The target is a Lar family restriction alleviation protein from Bacteroidales, or possibly one domain of it: MNKKVILPCPFCGEIPVLERQYLPASLCLSCKNDNCYVNPAIEITVFCKQNSDGFTFAPQFEQHENEIIEKWNKRNV

The starting binder is an antibody Fv: VH: EVQLVQSGGDLVQPGGSLRLSCAVSGFTFRLYRMTWVRQAPGRGLEWVSLISLTGNTYYADSVKGRFTISRDNSKNTLYLQMNSLRVEDTAVYYCARVGNYSGSTDPFDYWGQGTLVTVSS VL: DIQMTQSPSALSASVGDRVTITCQASQDIDTHLNWYQQKPGKAPKLLIYDASKLHTGVPSRFSGGGSGTDFTFTISSLQPEDIATYYCHQYFSSPLTFGQGTKVELK

Numbering runs sequentially along each chain. H: and L: mark the antibody's heavy and light chains, and residues without a prefix are the target's. All structures and affinity changes here are computed, and none has been tested at the bench.

The site centers on a strand that runs through Glu19, Arg20 and Gln21 into a loop carrying Tyr22, Leu23 and Pro24. CDR-H3 hydrogen bonds along this stretch, H:Arg33 meets Gln21, and residues from both chains surround the loop. CDR-H1 reaches Lys32, Asp34 and Asn39, CDR-H2 covers the strand from Ala41 to Glu43, and CDR-L1 touches Thr56. Each mutant is made from and compared with the template, the best design so far.

The first mutant, H:T28Y/H:Y58E/L:S93V, is expected to reduce affinity sharply. In the template, H:Thr28 hydrogen bonds to Asp34, H:Tyr58 rests against Pro24, and L:Ser93 grazes Tyr22. Glutamate is a poor substitute for an aromatic ring beside proline, but the mutant cannot be placed reliably on the target, and any of the replacements could be responsible.

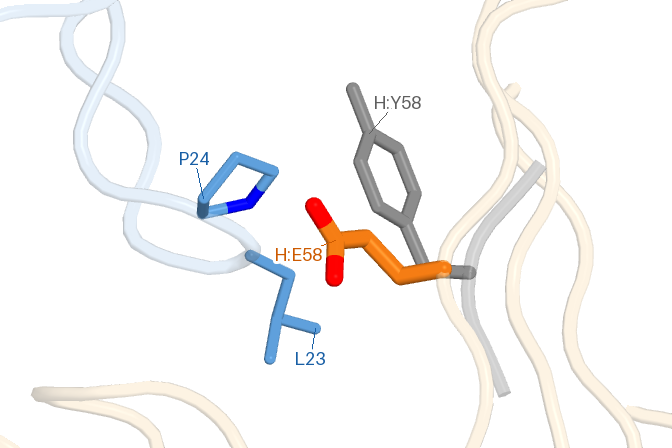
H:Y58E near Leu23 and Pro24, with the old side chain gray, the new one orange and target residues blue. These views use one predicted model apiece and draw its polar contacts as dashes; the text counts only contacts that most of the models share.

H:R30Y is also predicted to reduce affinity greatly. H:Arg30, in CDR-H1, hydrogen bonds to Asn39 and the backbone of Asp34. With tyrosine there, no dependable binding mode emerges, suggesting that a rigid ring cannot stand in for arginine's long, flexible hydrogen bond donor.

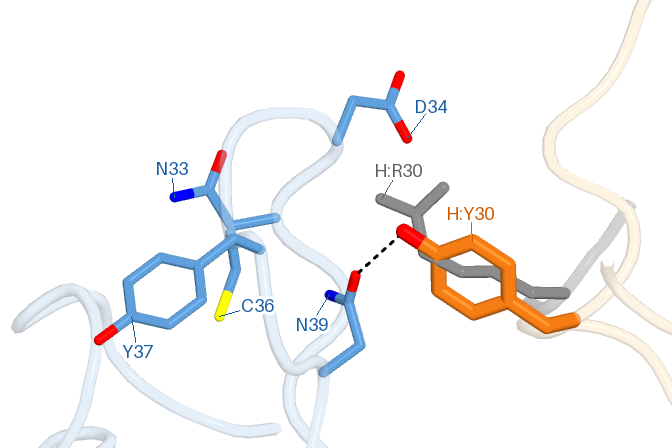
H:R30Y beside Asn33, Asp34, Cys36, Tyr37 and Asn39.

L:L96A, in CDR-L3, is expected to enhance affinity. Alanine still contacts Leu23, as leucine did, while H:Leu53 gains contact with Ala41 and L:Phe92 with Tyr22. The smaller side chain may let the target settle more closely against the antibody. This mutant becomes the template.

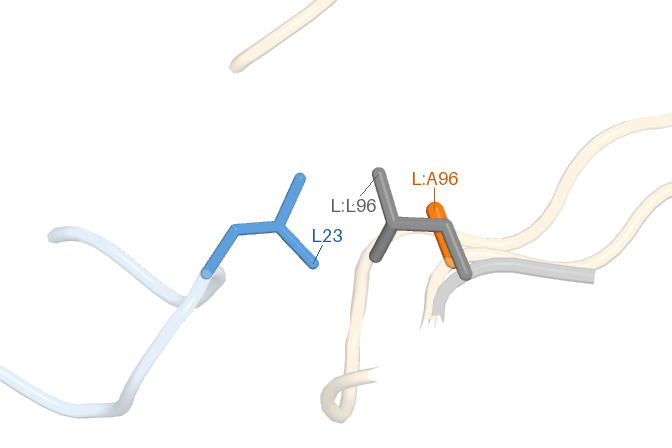
L:L96A next to Leu23.

With H:T54V, predicted affinity hardly moves. Valine has threonine's shape without its hydroxyl, so it keeps the CDR-H2 packing against Ala41, Ile42 and Glu43 but drops the hydrogen bond to Glu43. That bond appears dispensable.

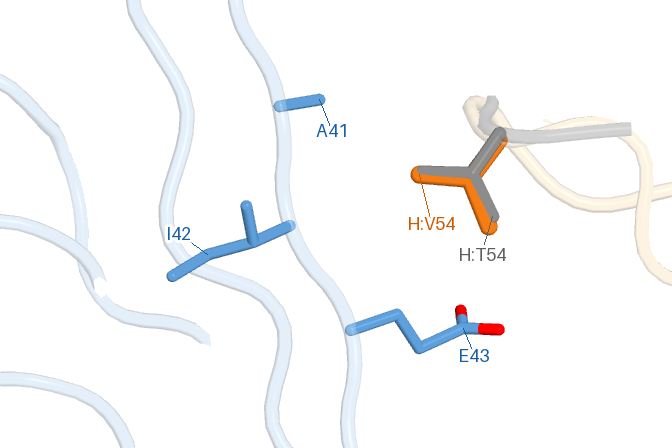
H:T54V along Ala41, Ile42 and Glu43.

H:L31F/H:S52N/L:Q27E should leave affinity about the same, according to the prediction. H:Phe31 extends leucine's contacts with Lys32 and Asn39 to Asn33 and Asp34, and H:Asn52 keeps serine's hydrogen bond to Glu43. Meanwhile, L:Glu27 only brushes Phe55, where glutamine packed, and L:Phe92 loses Phe57. Gains and losses may cancel, and the template stays.

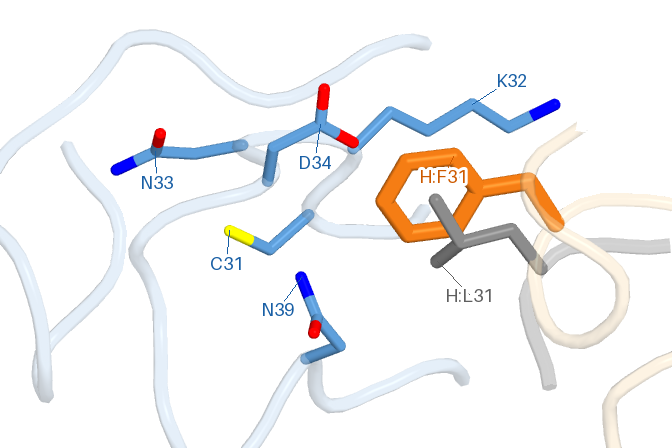
H:L31F with Cys31, Lys32, Asn33, Asp34 and Asn39.

H:L50R is expected to reduce affinity. Arginine still lies against Leu23, but it brings a charge to a hydrophobic contact, which is probably costly. H:Arg33 also loses its hydrogen bond to Gln21.

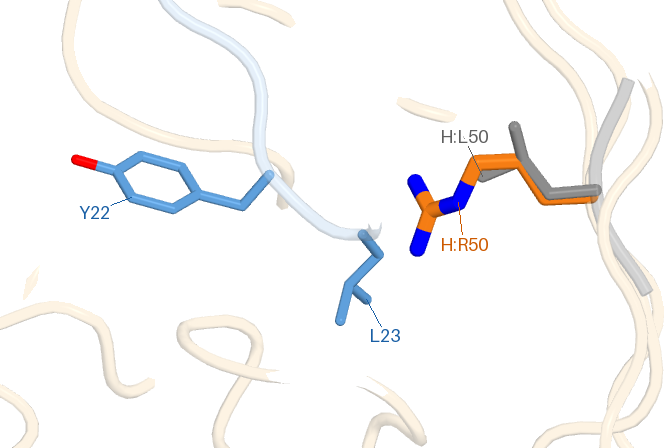
H:L50R near Tyr22 and Leu23.

For H:S104E, in CDR-H3, no real change in affinity is predicted. Serine skims Arg20 and Tyr22, whereas the longer glutamate lies against Arg20. Despite their opposite charges, no salt bridge forms, and the replacement is set aside.

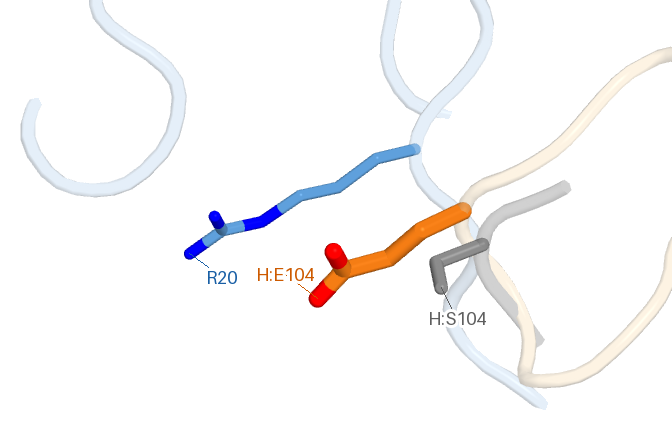
H:S104E facing Arg20.

The combination H:L53V/H:S104E/L:S94M is expected to enhance affinity. This time H:Glu104 does form a salt bridge with Arg20. L:Met94 lays its flexible hydrophobic side chain across Leu23 and Pro24, where serine made only glancing contact with the loop. H:Val53 pulls back from Ala41, and the bond between H:Arg33 and Gln21 is lost. Since the glutamate alone was neutral, the gain seems to need one or both partners. All three enter the template.

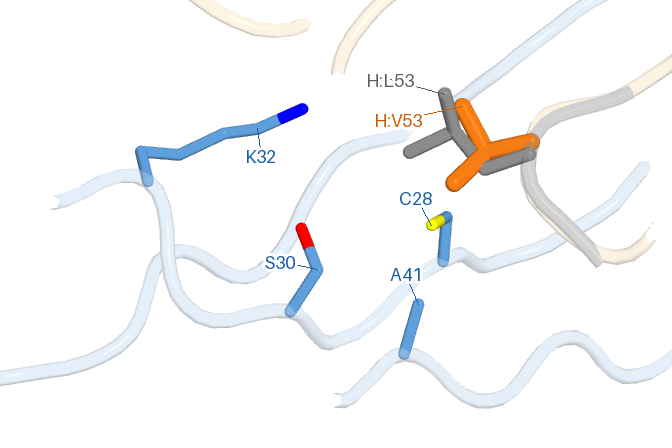
H:L53V with Cys28, Ser30, Lys32 and Ala41.

A steep reduction in affinity is expected from H:R33L. In this template, the CDR-H1 arginine leans on Gln21 and hydrogen bonds to the backbone of Tyr22 and Leu23. Leucine preserves only the Gln21 contact, and H:Asn100 loses its bond to the Arg20 backbone too. Arginine's polar tip probably holds the target loop in position.

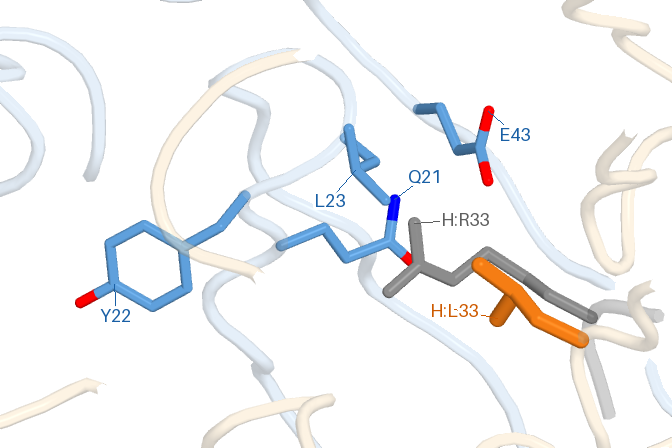
H:R33L among Gln21, Tyr22, Leu23 and Glu43.

H:L31H leaves predicted affinity essentially unchanged. Histidine retains both the backbone hydrogen bond to Lys32 and the packing against it, while giving up leucine's contact with Asn39. A bond made through the backbone can survive a side chain swap, which may explain the tolerance.

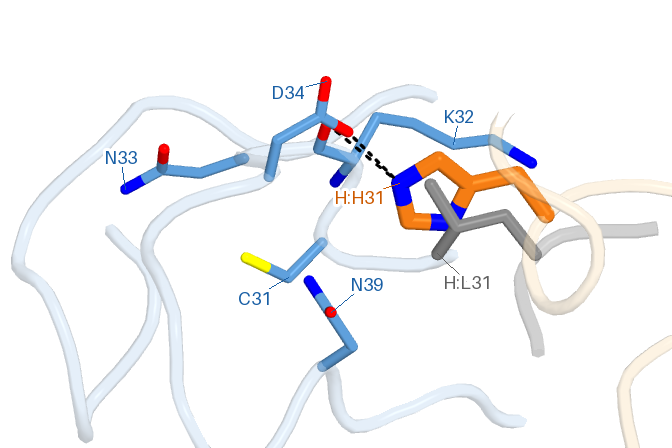
H:L31H near Cys31, Lys32, Asn33, Asp34 and Asn39.

H:L50E/H:V53Y/H:F108Y is expected to reduce affinity severely. In the template, H:Phe108 contacts Leu23, H:Leu50 lightly touches it, and H:Val53 grazes Ala41 and Glu43. The mutant has no trustworthy modelled complex. Adding a charge and a hydroxyl around Leu23 could be the problem, as could the bulk at H:53.

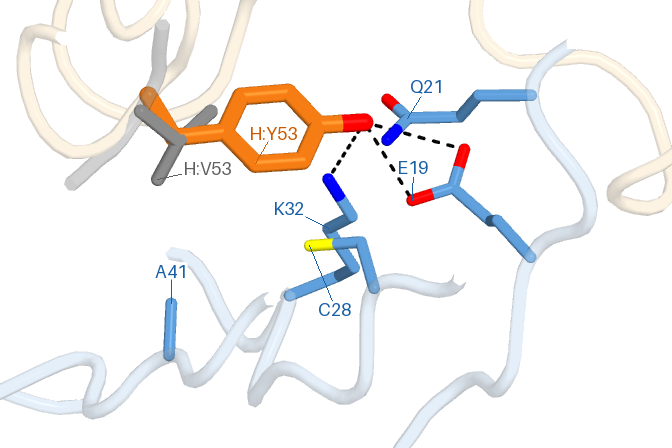
H:V53Y with Glu19, Gln21, Cys28, Lys32 and Ala41.

H:Y58I/L:H32F/L:M94Y likewise brings a large expected reduction in affinity. H:Ile58 still meets Pro24, and L:Phe32 still meets Tyr22, but phenylalanine cannot make histidine's hydrogen bond to it. L:Tyr94 only grazes Leu23 and misses Pro24, both of which methionine covered. The hold on the loop loosens in several places, so no single replacement can be blamed.

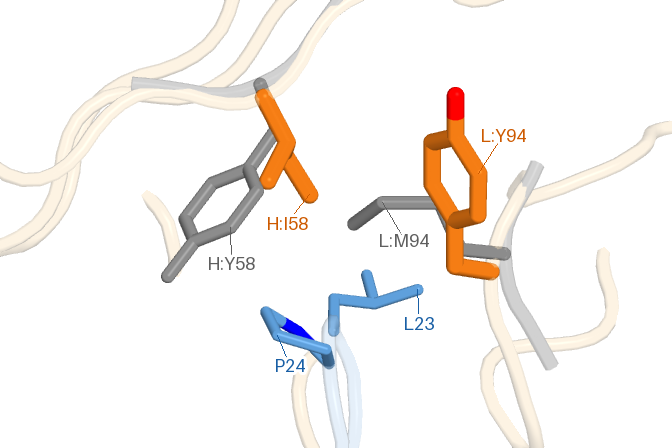
L:M94Y and H:Y58I around Leu23 and Pro24.

L:Y91W, in CDR-L3, is predicted to reduce affinity. Tyrosine contacts both Tyr22 and Leu23, while tryptophan keeps only Leu23. The backbone hydrogen bond between H:Gly103 and Arg20 also disappears, as does the contact of L:Phe92 with Pro59. In this template, the larger ring seems to disturb its neighbors.

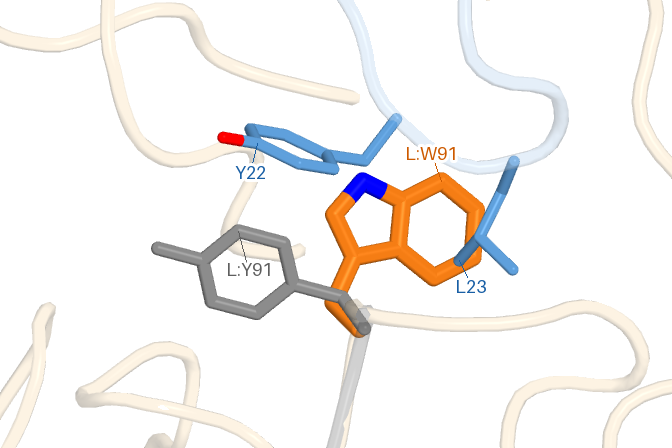
L:Y91W beside Tyr22 and Leu23.

Little change in affinity is expected for H:L31H/L:L33V/L:M94S. H:His31 again holds Lys32 without Asn39, and L:33 has no lasting target contact as leucine or valine. L:Ser94 gives up methionine's packing against Leu23 and Pro24, so that packing does not look essential, at least in this combination. The template is retained.

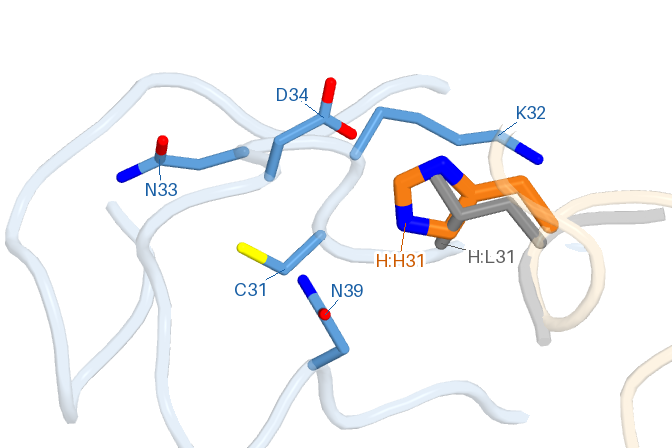
H:L31H and the surrounding Cys31, Lys32, Asn33, Asp34 and Asn39.

H:R33L/H:T54V/H:E104S is expected to reduce affinity dramatically. H:Leu33 again lacks the bonds to the Tyr22 and Leu23 backbone, H:Val54 loses the bond to Glu43, and H:Ser104 lets go of Arg20. H:Asn100 trades the Arg20 backbone for Glu19. Removing H:Arg33 was very costly by itself, so it could account for the result.

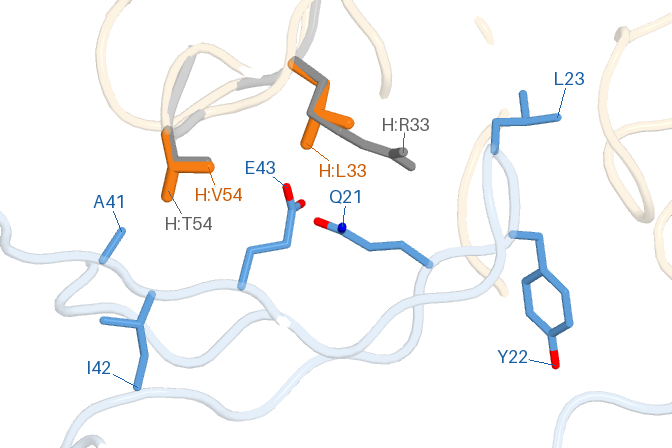
H:T54V and H:R33L with Gln21, Tyr22, Leu23, Ala41, Ile42 and Glu43.

Predicted affinity also falls far with H:R33S/H:S52A/H:E104D. H:Ser33 scarcely reaches Gln21 and loses the backbone bonds. H:Ala52 cannot hydrogen bond to Glu43, although H:Tyr58 now does, and the shorter H:Asp104 touches Arg20 without a salt bridge. The causes are mixed, but the outcome fits a central role for H:Arg33.

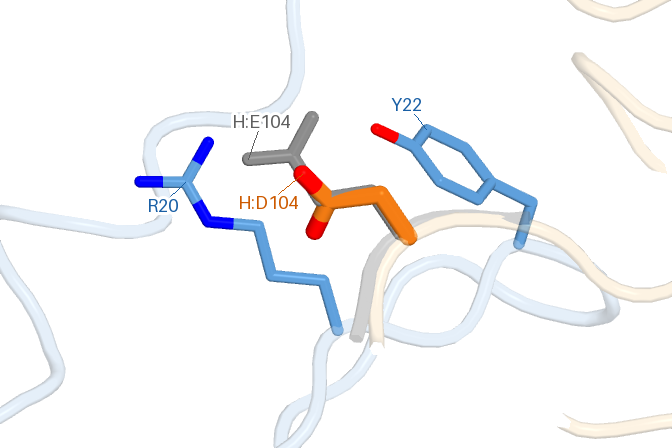
H:E104D near Arg20 and Tyr22.

H:T54I is expected to be about neutral for affinity. Isoleucine stays against Ala41 and Glu43, losing the Ile42 contact and threonine's hydrogen bond. As with valine, a branched side chain covering this strand appears sufficient.

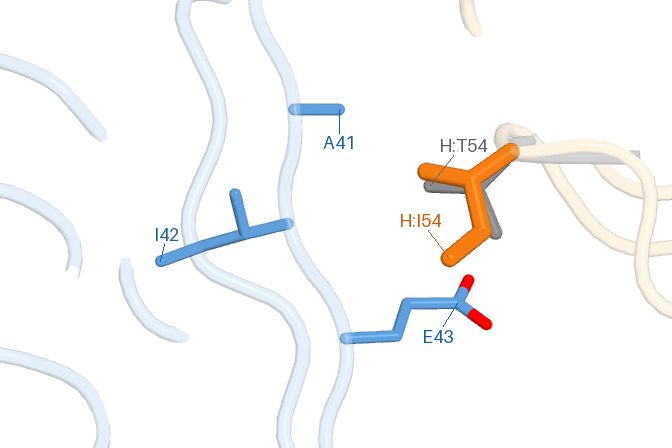
H:T54I over Ala41, Ile42 and Glu43.

H:L31H/H:P107V/L:Y91W is expected to enhance affinity. H:His31 keeps Lys32 and now also touches Asp34 and hydrogen bonds to Asn39, while L:Trp91 retains both Tyr22 and Leu23. New hydrogen bonds join H:Arg33 to Gln21, H:Asp106 to the Leu23 backbone and L:Gln27 to the Thr56 backbone, though H:Glu104 stops packing against Arg20 and L:Phe92 leaves Tyr22 and Pro59. Alone, the histidine was neutral and the tryptophan unfavorable. H:107 makes no persistent target contact as either residue, but removing proline may let CDR-H3 adjust around the larger ring. That replacement is never tested alone, so the credit belongs to the trio, which is carried forward.

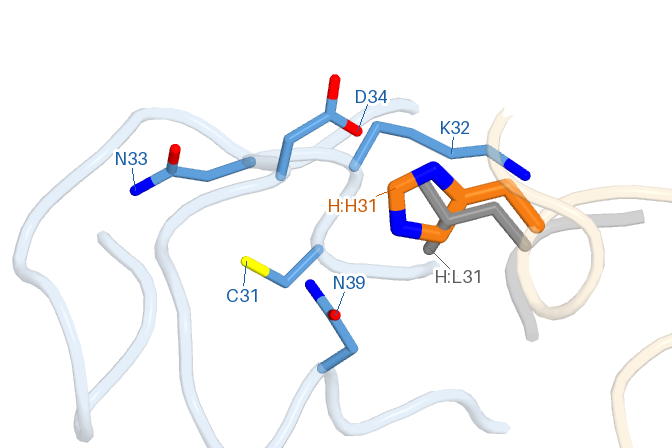
H:L31H alongside Cys31, Lys32, Asn33, Asp34 and Asn39.

This last mutant is the best overall. It carries H:L31H/H:L53V/H:S104E/H:P107V/L:Y91W/L:S94M/L:L96A, has a confidently modelled interface, and is expected to bind far more tightly than the starting antibody.

Its sequence is: VH: EVQLVQSGGDLVQPGGSLRLSCAVSGFTFRHYRMTWVRQAPGRGLEWVSLISVTGNTYYADSVKGRFTISRDNSKNTLYLQMNSLRVEDTAVYYCARVGNYSGETDVFDYWGQGTLVTVSS VL: DIQMTQSPSALSASVGDRVTITCQASQDIDTHLNWYQQKPGKAPKLLIYDASKLHTGVPSRFSGGGSGTDFTFTISSLQPEDIATYYCHQWFSMPATFGQGTKVELK

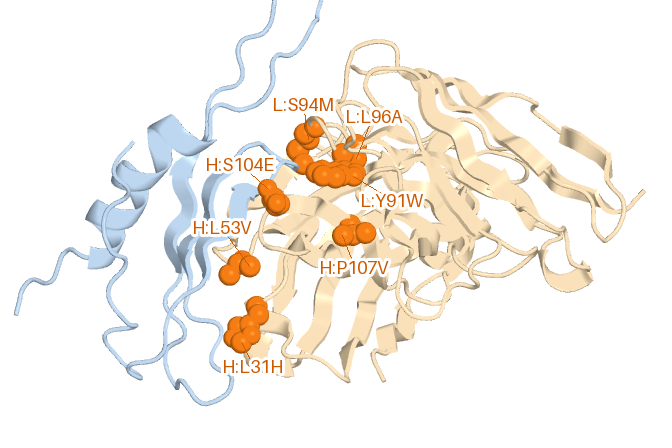
The final complex, with the target pale blue, the binder pale orange and side chains that differ from the start as orange spheres.

The predictions favor a binder that hydrogen bonds to the target's backbone from Arg20 to Leu23 and encloses the loop's side chains. Arginine at H:33 is central to this, supported by H:Asn100, H:Gly103 and H:Asp106. Arginine at H:30 appears similarly important at Asp34 and Asn39. Around Tyr22, Leu23 and Pro24, the preferred set is hydrophobic or aromatic: H:Leu50, H:Tyr58, H:Phe108, L:Met94 and a small alanine at L:96, with L:His32 adding a hydrogen bond to Tyr22. Tryptophan at L:91 is favored only in the company of H:His31 and H:Val107.

There is more freedom elsewhere. H:54 accepts threonine, valine or isoleucine, H:31 accommodates leucine or a ring, and H:52 can reach Glu43 with serine or asparagine. Glutamate at H:104 complements Arg20 but offers no predicted gain alone. The models argue against replacing either CDR-H1 arginine, putting charge at H:50 beside Leu23, or adding bulk around the loop at the cost of its existing contacts.